Editing a minibinder against UPF0122 protein CPF_1968

The target is UPF0122 protein CPF_1968 from Clostridium perfringens: MENRFEISMLIDYYGTLLTEKQFNVMTLYYNEDLSLAEIAEINKTSRQAIYDLIKRCCKQLHSYDEKLKLSKKIDKRYRIKEELMAELNKNSNLDEDIKKYIDEKLEEIINA

The starting binder: MTEREYEERMGRYEAQLAEVRALLAAGGGSEDERERYRDRRRELIREMRDLYMAYQEALRRAS

Backbone model:
């Protein structure tokens, strides 16, 4: 298995392209840390079947990201946010509550 | 955050997660206790992901 948090991010980016069953299994495994045995019990199937499903979904998520490049685009958006926040922090007249609000809204935009 | 700081904090989370996983695998306790452990597992994964993301942001700033 690859870095679990990288897969967790891909689920956030592309999860709607998965079937409902695929999305549920992937979420249980990567975001909720259920074991293969726990997921297999819920789905009334074998641990191997769940493992095979997860492996296929990981390949699908990576294939989507190779074509759509959302992970790279989001990284770029974060770099731009950091540049903007650095410039705002140079402005001593700008209220700290407003800077916090802008930071929060930029985070919403990046993750929309 | 530095690589050392990240590794120390992530290591502490990993140790806590290992404890919760072991308790759930042992199968003991009431259903309420198991539900609390499952909630803690979920919370730890979320916190570990947040830490991972923060570290990735720090790497981007350094590049």
């Amino acid at each position: 298995m690859e870095n679990r948090f990288e897969i967790s991010m891909l689920i956030d980016y592309y999860g709607t392209l998965l079937t409902e069953k695929q999305f549920n299994v992937m979420t249980l495994y990567y975001n909720e840390d259920l074991s293969l045995a726990e997921i297999a019990e819920i789905n009334k199937t074998s641990r191997q079947a769940i493992y095979d499903l997860i492996k296929r979904c990981c390949k699908q998520l990576h294939s989507y990201d190779e074509k759509l490049k959302l992970s790279k685009k989001i990284d770029k958006r974060y770099r731009i946010k950091e540049e903007l926040m650095a410039e705002l922090n140079k402005n001593s007249n700008l209220d700290e509550d407003i800077k916090k609000y802008i930071d929060e809204k930029l985070e919403e935009i990046i993750n929309a | 955050m530095t690589e050392r700081e990240y590794e120390e904090r992530m290591g502490r989370y990993e140790a806590q997660l290992a404890e919760v996983r072991a308790l759930l695998a042992a199968g003991g306790g009431s259903e309420d206790e198991r539900e609390r452990y499952r909630d803690r597992r979920r919370e730890l994964i979320r916190e570990m992901r947040d830490l991972y993301m923060a570290y990735q942001e720090a790497l981007r700033r350094a590049s």

All structures and binding outcomes here are computed predictions, and none is a laboratory measurement.

Trial 1. Could Tyr37Arg + Arg49Lys + Ser63Ala give the binder a tighter hold on the target?

Prediction: No, the modelled hold stays similar. Like the arginine it replaces, binder Lys49 lies against target Phe5, Ser8 and Met9, hydrogen bonds to Ser8 and forms a salt bridge with Asp12, so either positive side chain seems to suit this site. Binder positions 37 and 63 make no lasting contact before or after. The starting binder remains the template, the design on which the next edits are made.

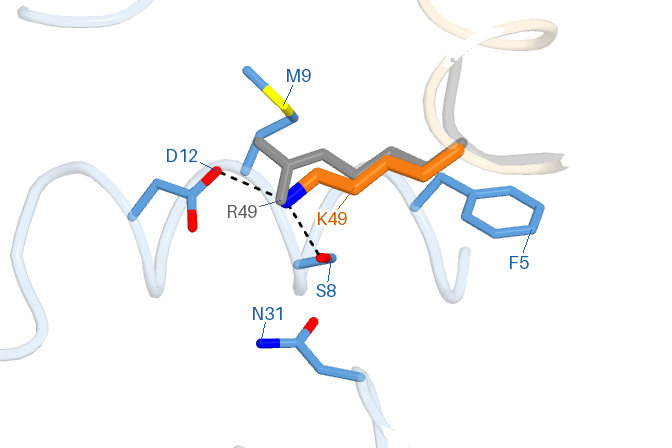
Arg49Lys, with the old side chain gray, the new one orange, and target Phe5, Ser8, Met9, Asp12 and Asn31 blue. The close-ups each come from a single predicted structure, whose polar contacts are dashed; the text counts only contacts that most of the models share.

Trial 2. Does Arg49Lys + Glu57Ala leave the target bound more firmly than the template does?

Prediction: Yes, firmer binding is expected, and both edits enter the template. Binder Lys49 keeps the bonds to target Ser8 and Asp12 but leaves Met9, while binder Leu17 gains contact with target Asp33. Position 57 has no steady partner in either form. Removing its negative charge may help near an acidic target surface, but neither edit is tested alone.

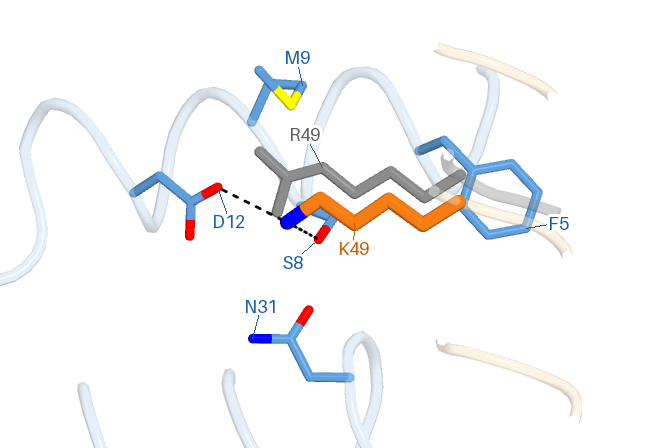
Arg49Lys beside target Phe5, Ser8, Met9 and Asp12.

Trial 3. Which direction does binding move with Glu8Arg?

Prediction: Nowhere; computed binding stays flat, and the template is unchanged. Position 8, on the binder's first helix, does not engage the target with either charge, which probably explains why the reversal matters so little.

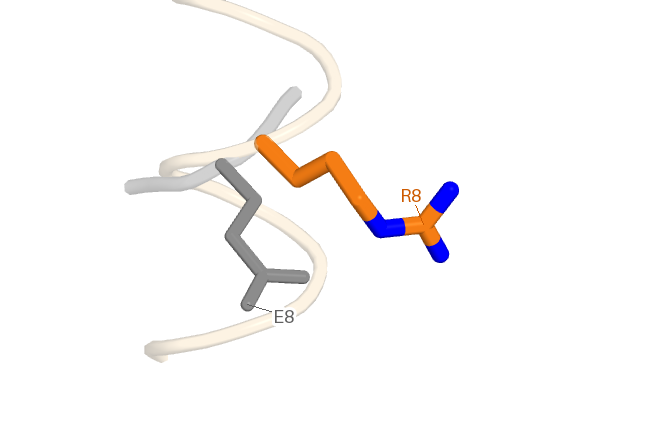
Glu8Arg, with no target residue near enough to draw.

Trial 4. Is Met48Asn + Lys49Ile + Arg60Trp tolerated without loss of affinity?

Prediction: No, predicted affinity falls sharply, and the edits are dropped. In the template's second helix, Met48 rests on target Phe5, Lys49 pairs with target Asp12, and Arg60 pairs with target Asp75. The edited binder cannot be placed reliably, so its contacts are unknown. Making a hydrophobic contact polar while removing the charges behind those salt bridges plausibly undoes the interface, though the blame cannot be divided.

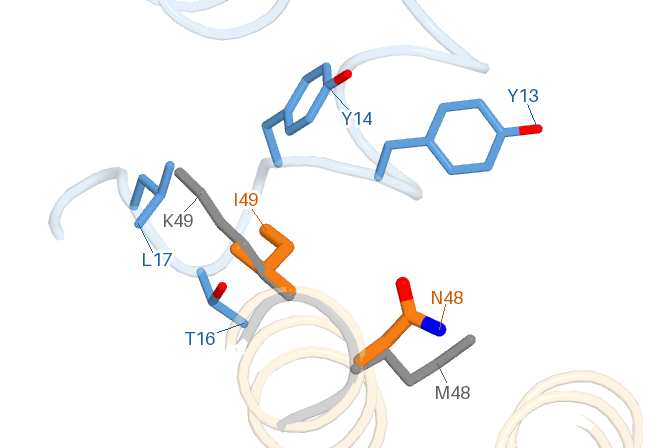
Lys49Ile and Met48Asn, with the old binder laid onto the new pose, near target Tyr13, Tyr14, Thr16 and Leu17.

Trial 5. Does Arg46Ala + Asp50Ala + Gln56Leu give this binder better affinity than the template has?

Prediction: No, expected affinity is about equal, so the template stays. None of the original side chains touches the target steadily. The new Leu56 and binder Tyr52 both reach target Met9, but binder Met53 leaves it, and binder Arg42 loses its salt bridge to target Glu32. These gains and losses may cancel.

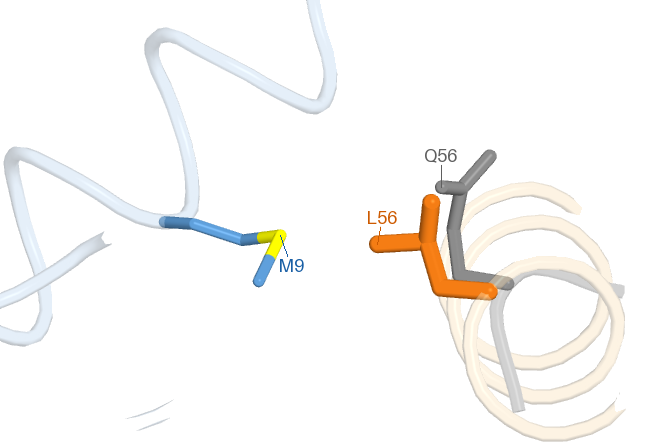
Gln56Leu beside target Met9.

Trial 6. Could Ile45Gln tighten the binder's hold on the target?

Prediction: No, the modelled hold is looser, and isoleucine is kept. Binder Ile45, on the second helix, sits against target Asn31 and Asp33. Glutamine gives up the Asp33 contact and adds hydrogen bonds to target Arg4 and the backbone of target Tyr30. A polar group must shed water to enter an interface, and these bonds may not repay that cost.

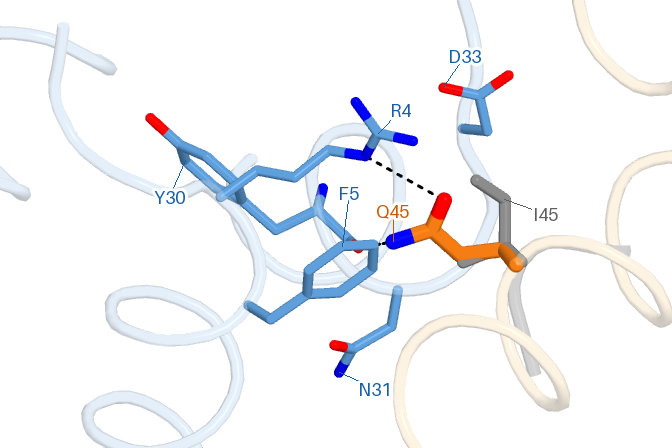
Ile45Gln among target Arg4, Phe5, Tyr30, Asn31 and Asp33.

Trial 7. Would you expect Arg21Asp + Lys49Arg to leave the target bound more firmly than the template does?

Prediction: No, far less firmly in the model, and neither edit is kept. No dependable bound arrangement emerges. In the template, Arg21 reaches from the first helix to form a salt bridge with target Asp33, and aspartate would turn that attraction into repulsion. Because the starting binder accommodates Arg49, the charge reversal is the likelier cause, although it is not isolated.

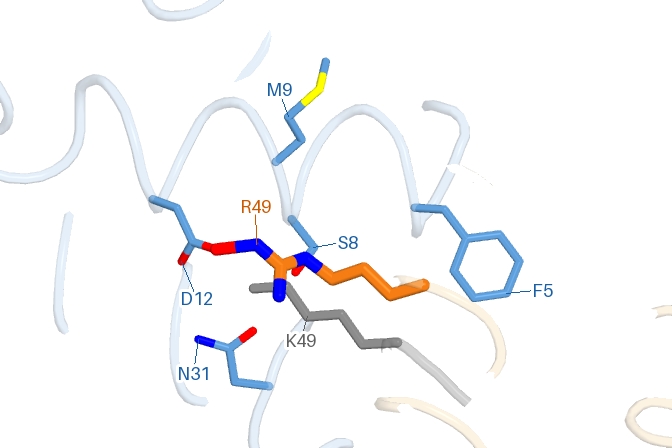
Lys49Arg with target Phe5, Ser8, Met9 and Asp12.

Trial 8. Which way does binding move with Arg46Ala + Ser63Ala?

Prediction: Computed binding moves downward, so the template stands. Neither position has a steady target contact before or after. Elsewhere, binder Leu17 parts from target Asp33, but other contacts appear, including a salt bridge from binder Arg60 to target Glu82. The contacts do not readily explain the decline.

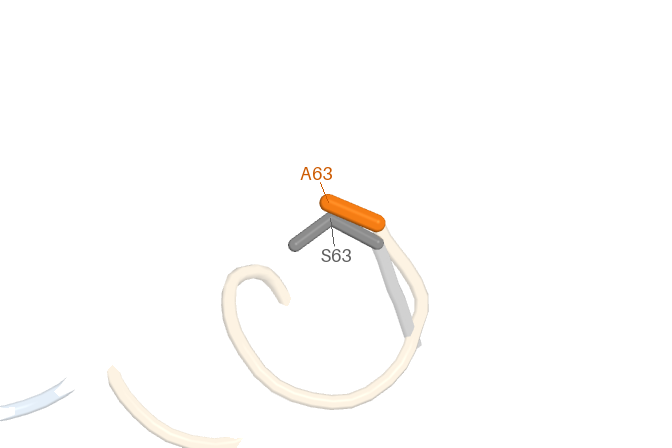
Ser63Ala, with no target residue within drawing range.

Trial 9. Is Met48Val tolerated without loss of affinity?

Prediction: No, the predicted loss is large, and methionine stays. Binder Val48 still touches target Phe5, but neighboring binder Lys49 no longer does, and binder Leu17 and Arg42 stop resting against target Asp33 and Glu32, respectively. This single edit suggests that hydrophobicity is not enough at position 48. Long, flexible methionine can probably fit around the aromatic ring in a way that short, branched valine cannot.

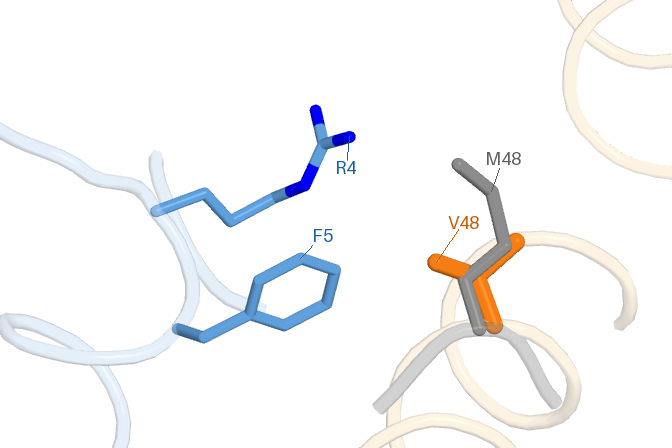
Met48Val beside target Arg4 and Phe5.

Trial 10. Does Glu8Arg + Ile45Val + Ser63Ala give better affinity for the target than the template has?

Prediction: Yes, expected affinity is better, and all three edits are carried forward. Binder Val45 keeps isoleucine's contacts with target Asn31 and Asp33 and also meets target Arg4, while binder positions 8 and 63 remain out of contact. A smaller nonpolar side chain may fit better at position 45. Glu8Arg alone changes little, but valine is not tried separately, so the gain belongs to the combination.

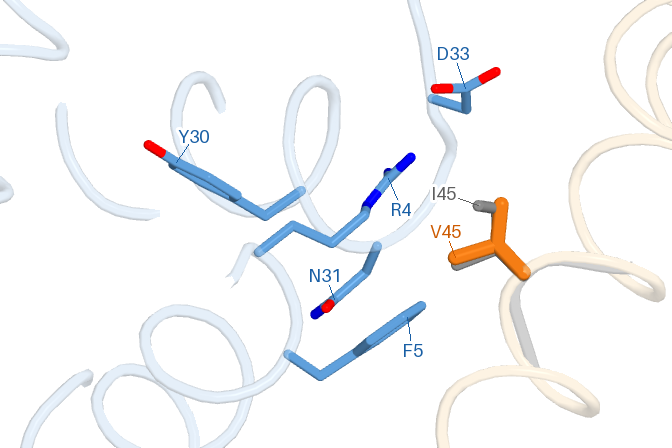
Ile45Val among target Arg4, Phe5, Tyr30, Asn31 and Asp33.

Trial 11. Could Met10Trp + Tyr52His + Ala57Glu give the binder a tighter hold?

Prediction: No, the modelled hold is far looser, and the edits are discarded. Binder Trp10 and His52 both keep their predecessors' contact with target Phe5, and His52 even adds a hydrogen bond to target Glu6. However, binder Glu57 now brings a negative charge close to target Glu82. That repulsion and an altered fit around target Phe5 could each contribute.

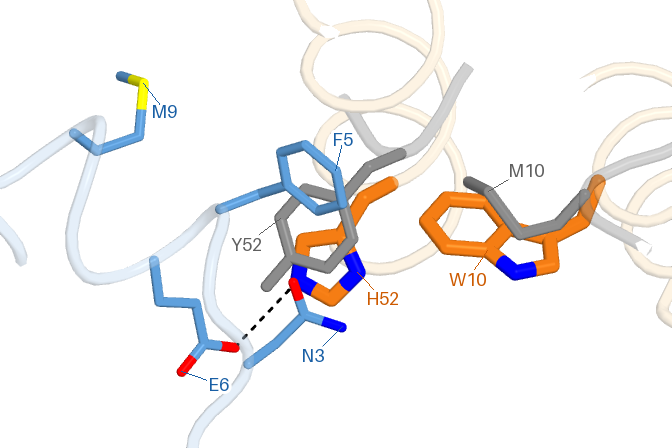
Tyr52His and Met10Trp with target Asn3, Phe5, Glu6 and Met9.

Trial 12. Is the target bound more firmly with Arg46Ala + Ala54Glu than with the template?

Prediction: No, it is predicted to be bound about as firmly, and the template is retained. Both positions are on the second helix and lack steady target partners before and after. Binder Val45 loses touch with target Arg4, and binder Arg61 loses its salt bridge to target Glu82, which suggests that neither interaction is essential.

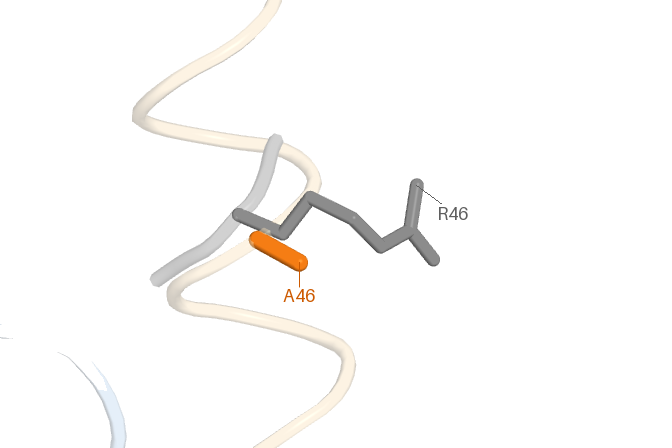
Arg46Ala, with no target residue close enough to show.

Trial 13. In which direction does Met48Ser + Arg61Ile move binding?

Prediction: Downward, as computed, and neither edit is adopted. Binder Ser48 still meets target Phe5 but offers the ring much less nonpolar surface. Binder Ile61 stays against target Glu82 without arginine's salt bridge. Since the previous trial loses that bridge at no evident cost, shortening position 48 is the stronger suspect, in line with Met48Val.

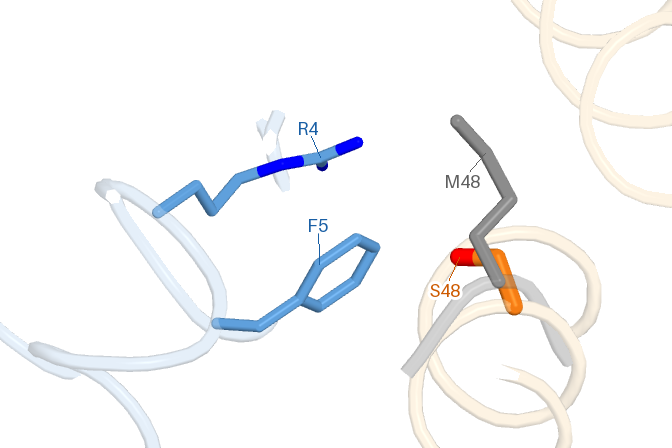
Met48Ser next to target Arg4 and Phe5.

Trial 14. Is Gln56Leu on its own tolerated without loss of affinity?

Prediction: Yes, predicted affinity even improves slightly, and Leu56 joins the template. Where glutamine has no steady partner, leucine settles against target Met9, a natural hydrophobic pairing. Meanwhile binder Arg60 sits less closely on target Asp75, and binder Arg61 loses its salt bridge to target Glu82. A benefit this small could easily be masked by the accompanying edits in trial 5.

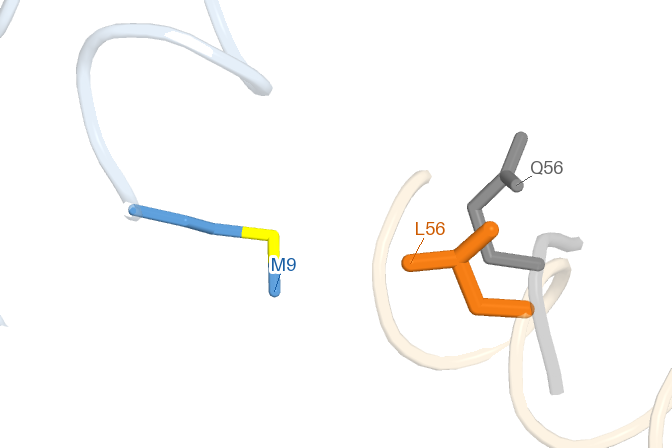
Gln56Leu next to target Met9.

Trial 15. Does Arg34Gln + Met53Ile + Ala58Ser give this binder better affinity than the template has?

Prediction: No, expected affinity is about equal, and the template is unchanged. Binder positions 34 and 58 stay out of contact, and Ile53 only grazes target Met9, where the template's methionine makes no lasting contact. The edits seem too peripheral to add or remove much.

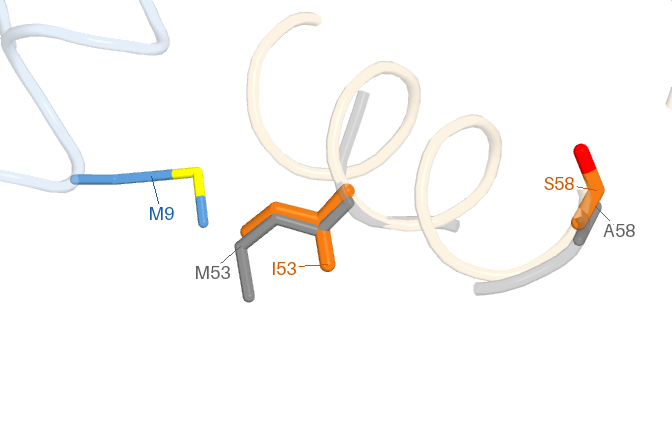
Met53Ile and Ala58Ser with target Met9.

Trial 16. Could Val45Ile + Lys49Arg + Tyr52Phe produce a tighter hold on the target?

Prediction: No, the modelled hold loosens, and the edits are set aside. Binder Ile45 touches the same residues as valine, and Arg49 preserves the bonds to target Ser8 and Asp12. Binder Phe52, lacking tyrosine's hydroxyl, stays on target Asn3 and Phe5 but trades Met9 for Glu6. Two of the edits undo parts of earlier gains, so fine differences in shape may matter, though no single cause is established.

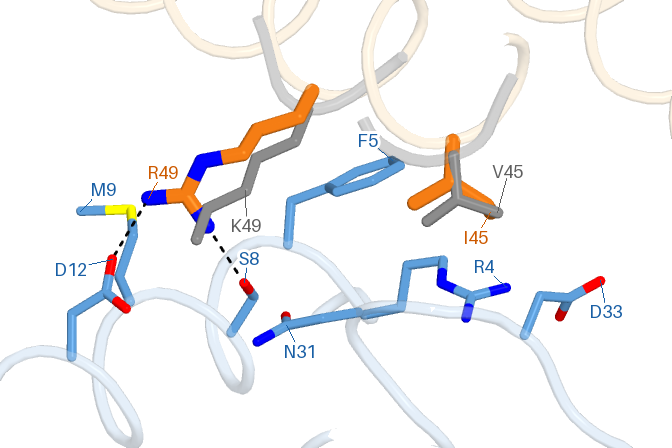
Lys49Arg and Val45Ile with target Arg4, Phe5, Ser8, Met9, Asp12, Asn31 and Asp33.

Trial 17. Would Lys49Arg + Leu56Val leave the target bound more firmly than the template does?

Prediction: No, weaker binding is expected, so the template keeps Lys49 and Leu56. Arginine again maintains the bonds to target Ser8 and Asp12, and it also reaches target Met9. But the shorter Val56 loses that methionine, as does binder Tyr52, and binder Met10 leaves target Phe5. Poorer cover of this hydrophobic patch is a plausible reason, with either edit possibly responsible.

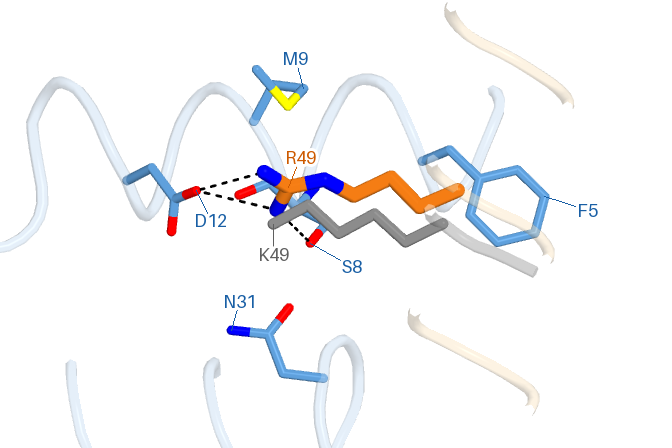
Lys49Arg alongside target Phe5, Ser8, Met9 and Asp12.

Trial 18. Which direction does binding move with Glu43Asp?

Prediction: Nowhere; computed binding stays flat, and the edit is not kept. It shortens a second-helix side chain while preserving its charge, and neither version contacts the target steadily, so the interface probably has little to respond to.

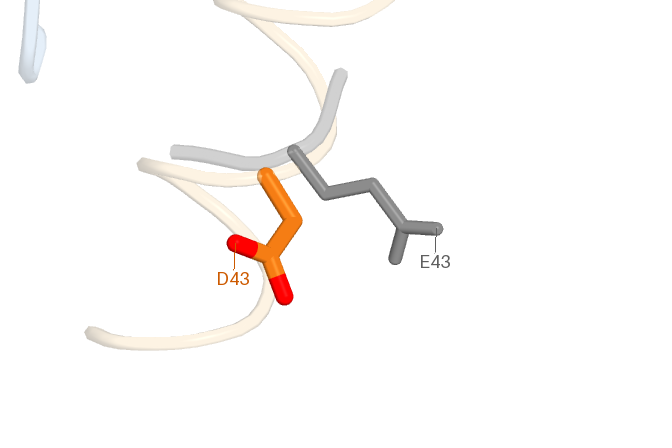
Glu43Asp, with no target residue near enough to appear.

The best design overall comes from trial 14. It carries Glu8Arg + Ile45Val + Arg49Lys + Gln56Leu + Glu57Ala + Ser63Ala, has a confidently modelled interface, and is predicted to bind far better than the starting binder.

Its sequence: MTEREYERRMGRYEAQLAEVRALLAAGGGSEDERERYRDRRRELVREMKDLYMAYLAALRRAA

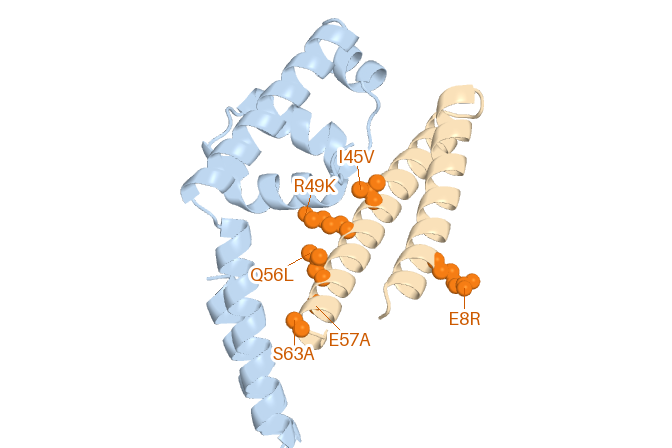
The whole final complex, with the target pale blue, the binder pale orange and the side chains that differ from the start as orange spheres.

For this target, the predictions favor a binder that covers the hydrophobic patch at target Phe5 and Met9. Binder Met10, Met48 and Tyr52 gather around the phenylalanine, while Tyr52 and Leu56 meet the methionine. Single edits support a long, flexible side chain at position 48 and, more modestly, leucine at 56. Binder position 45, against target Asn31 and Asp33, fares best when compact and nonpolar.

Around these contacts, the predictions favor positive side chains facing the target's acids: binder Arg21 with target Asp33, and likewise Arg41 with Glu38, Arg42 with Glu32, Lys49 with Asp12 and Arg60 with Asp75. Binder Arg41 and Arg42 are never edited, so their value is inferred from contacts alone. The predictions disfavor a short side chain at binder position 48 and glutamine at 45, despite its extra hydrogen bonds. On the weaker evidence of combined edits, they also disfavor negative charge at binder positions 21 and 57.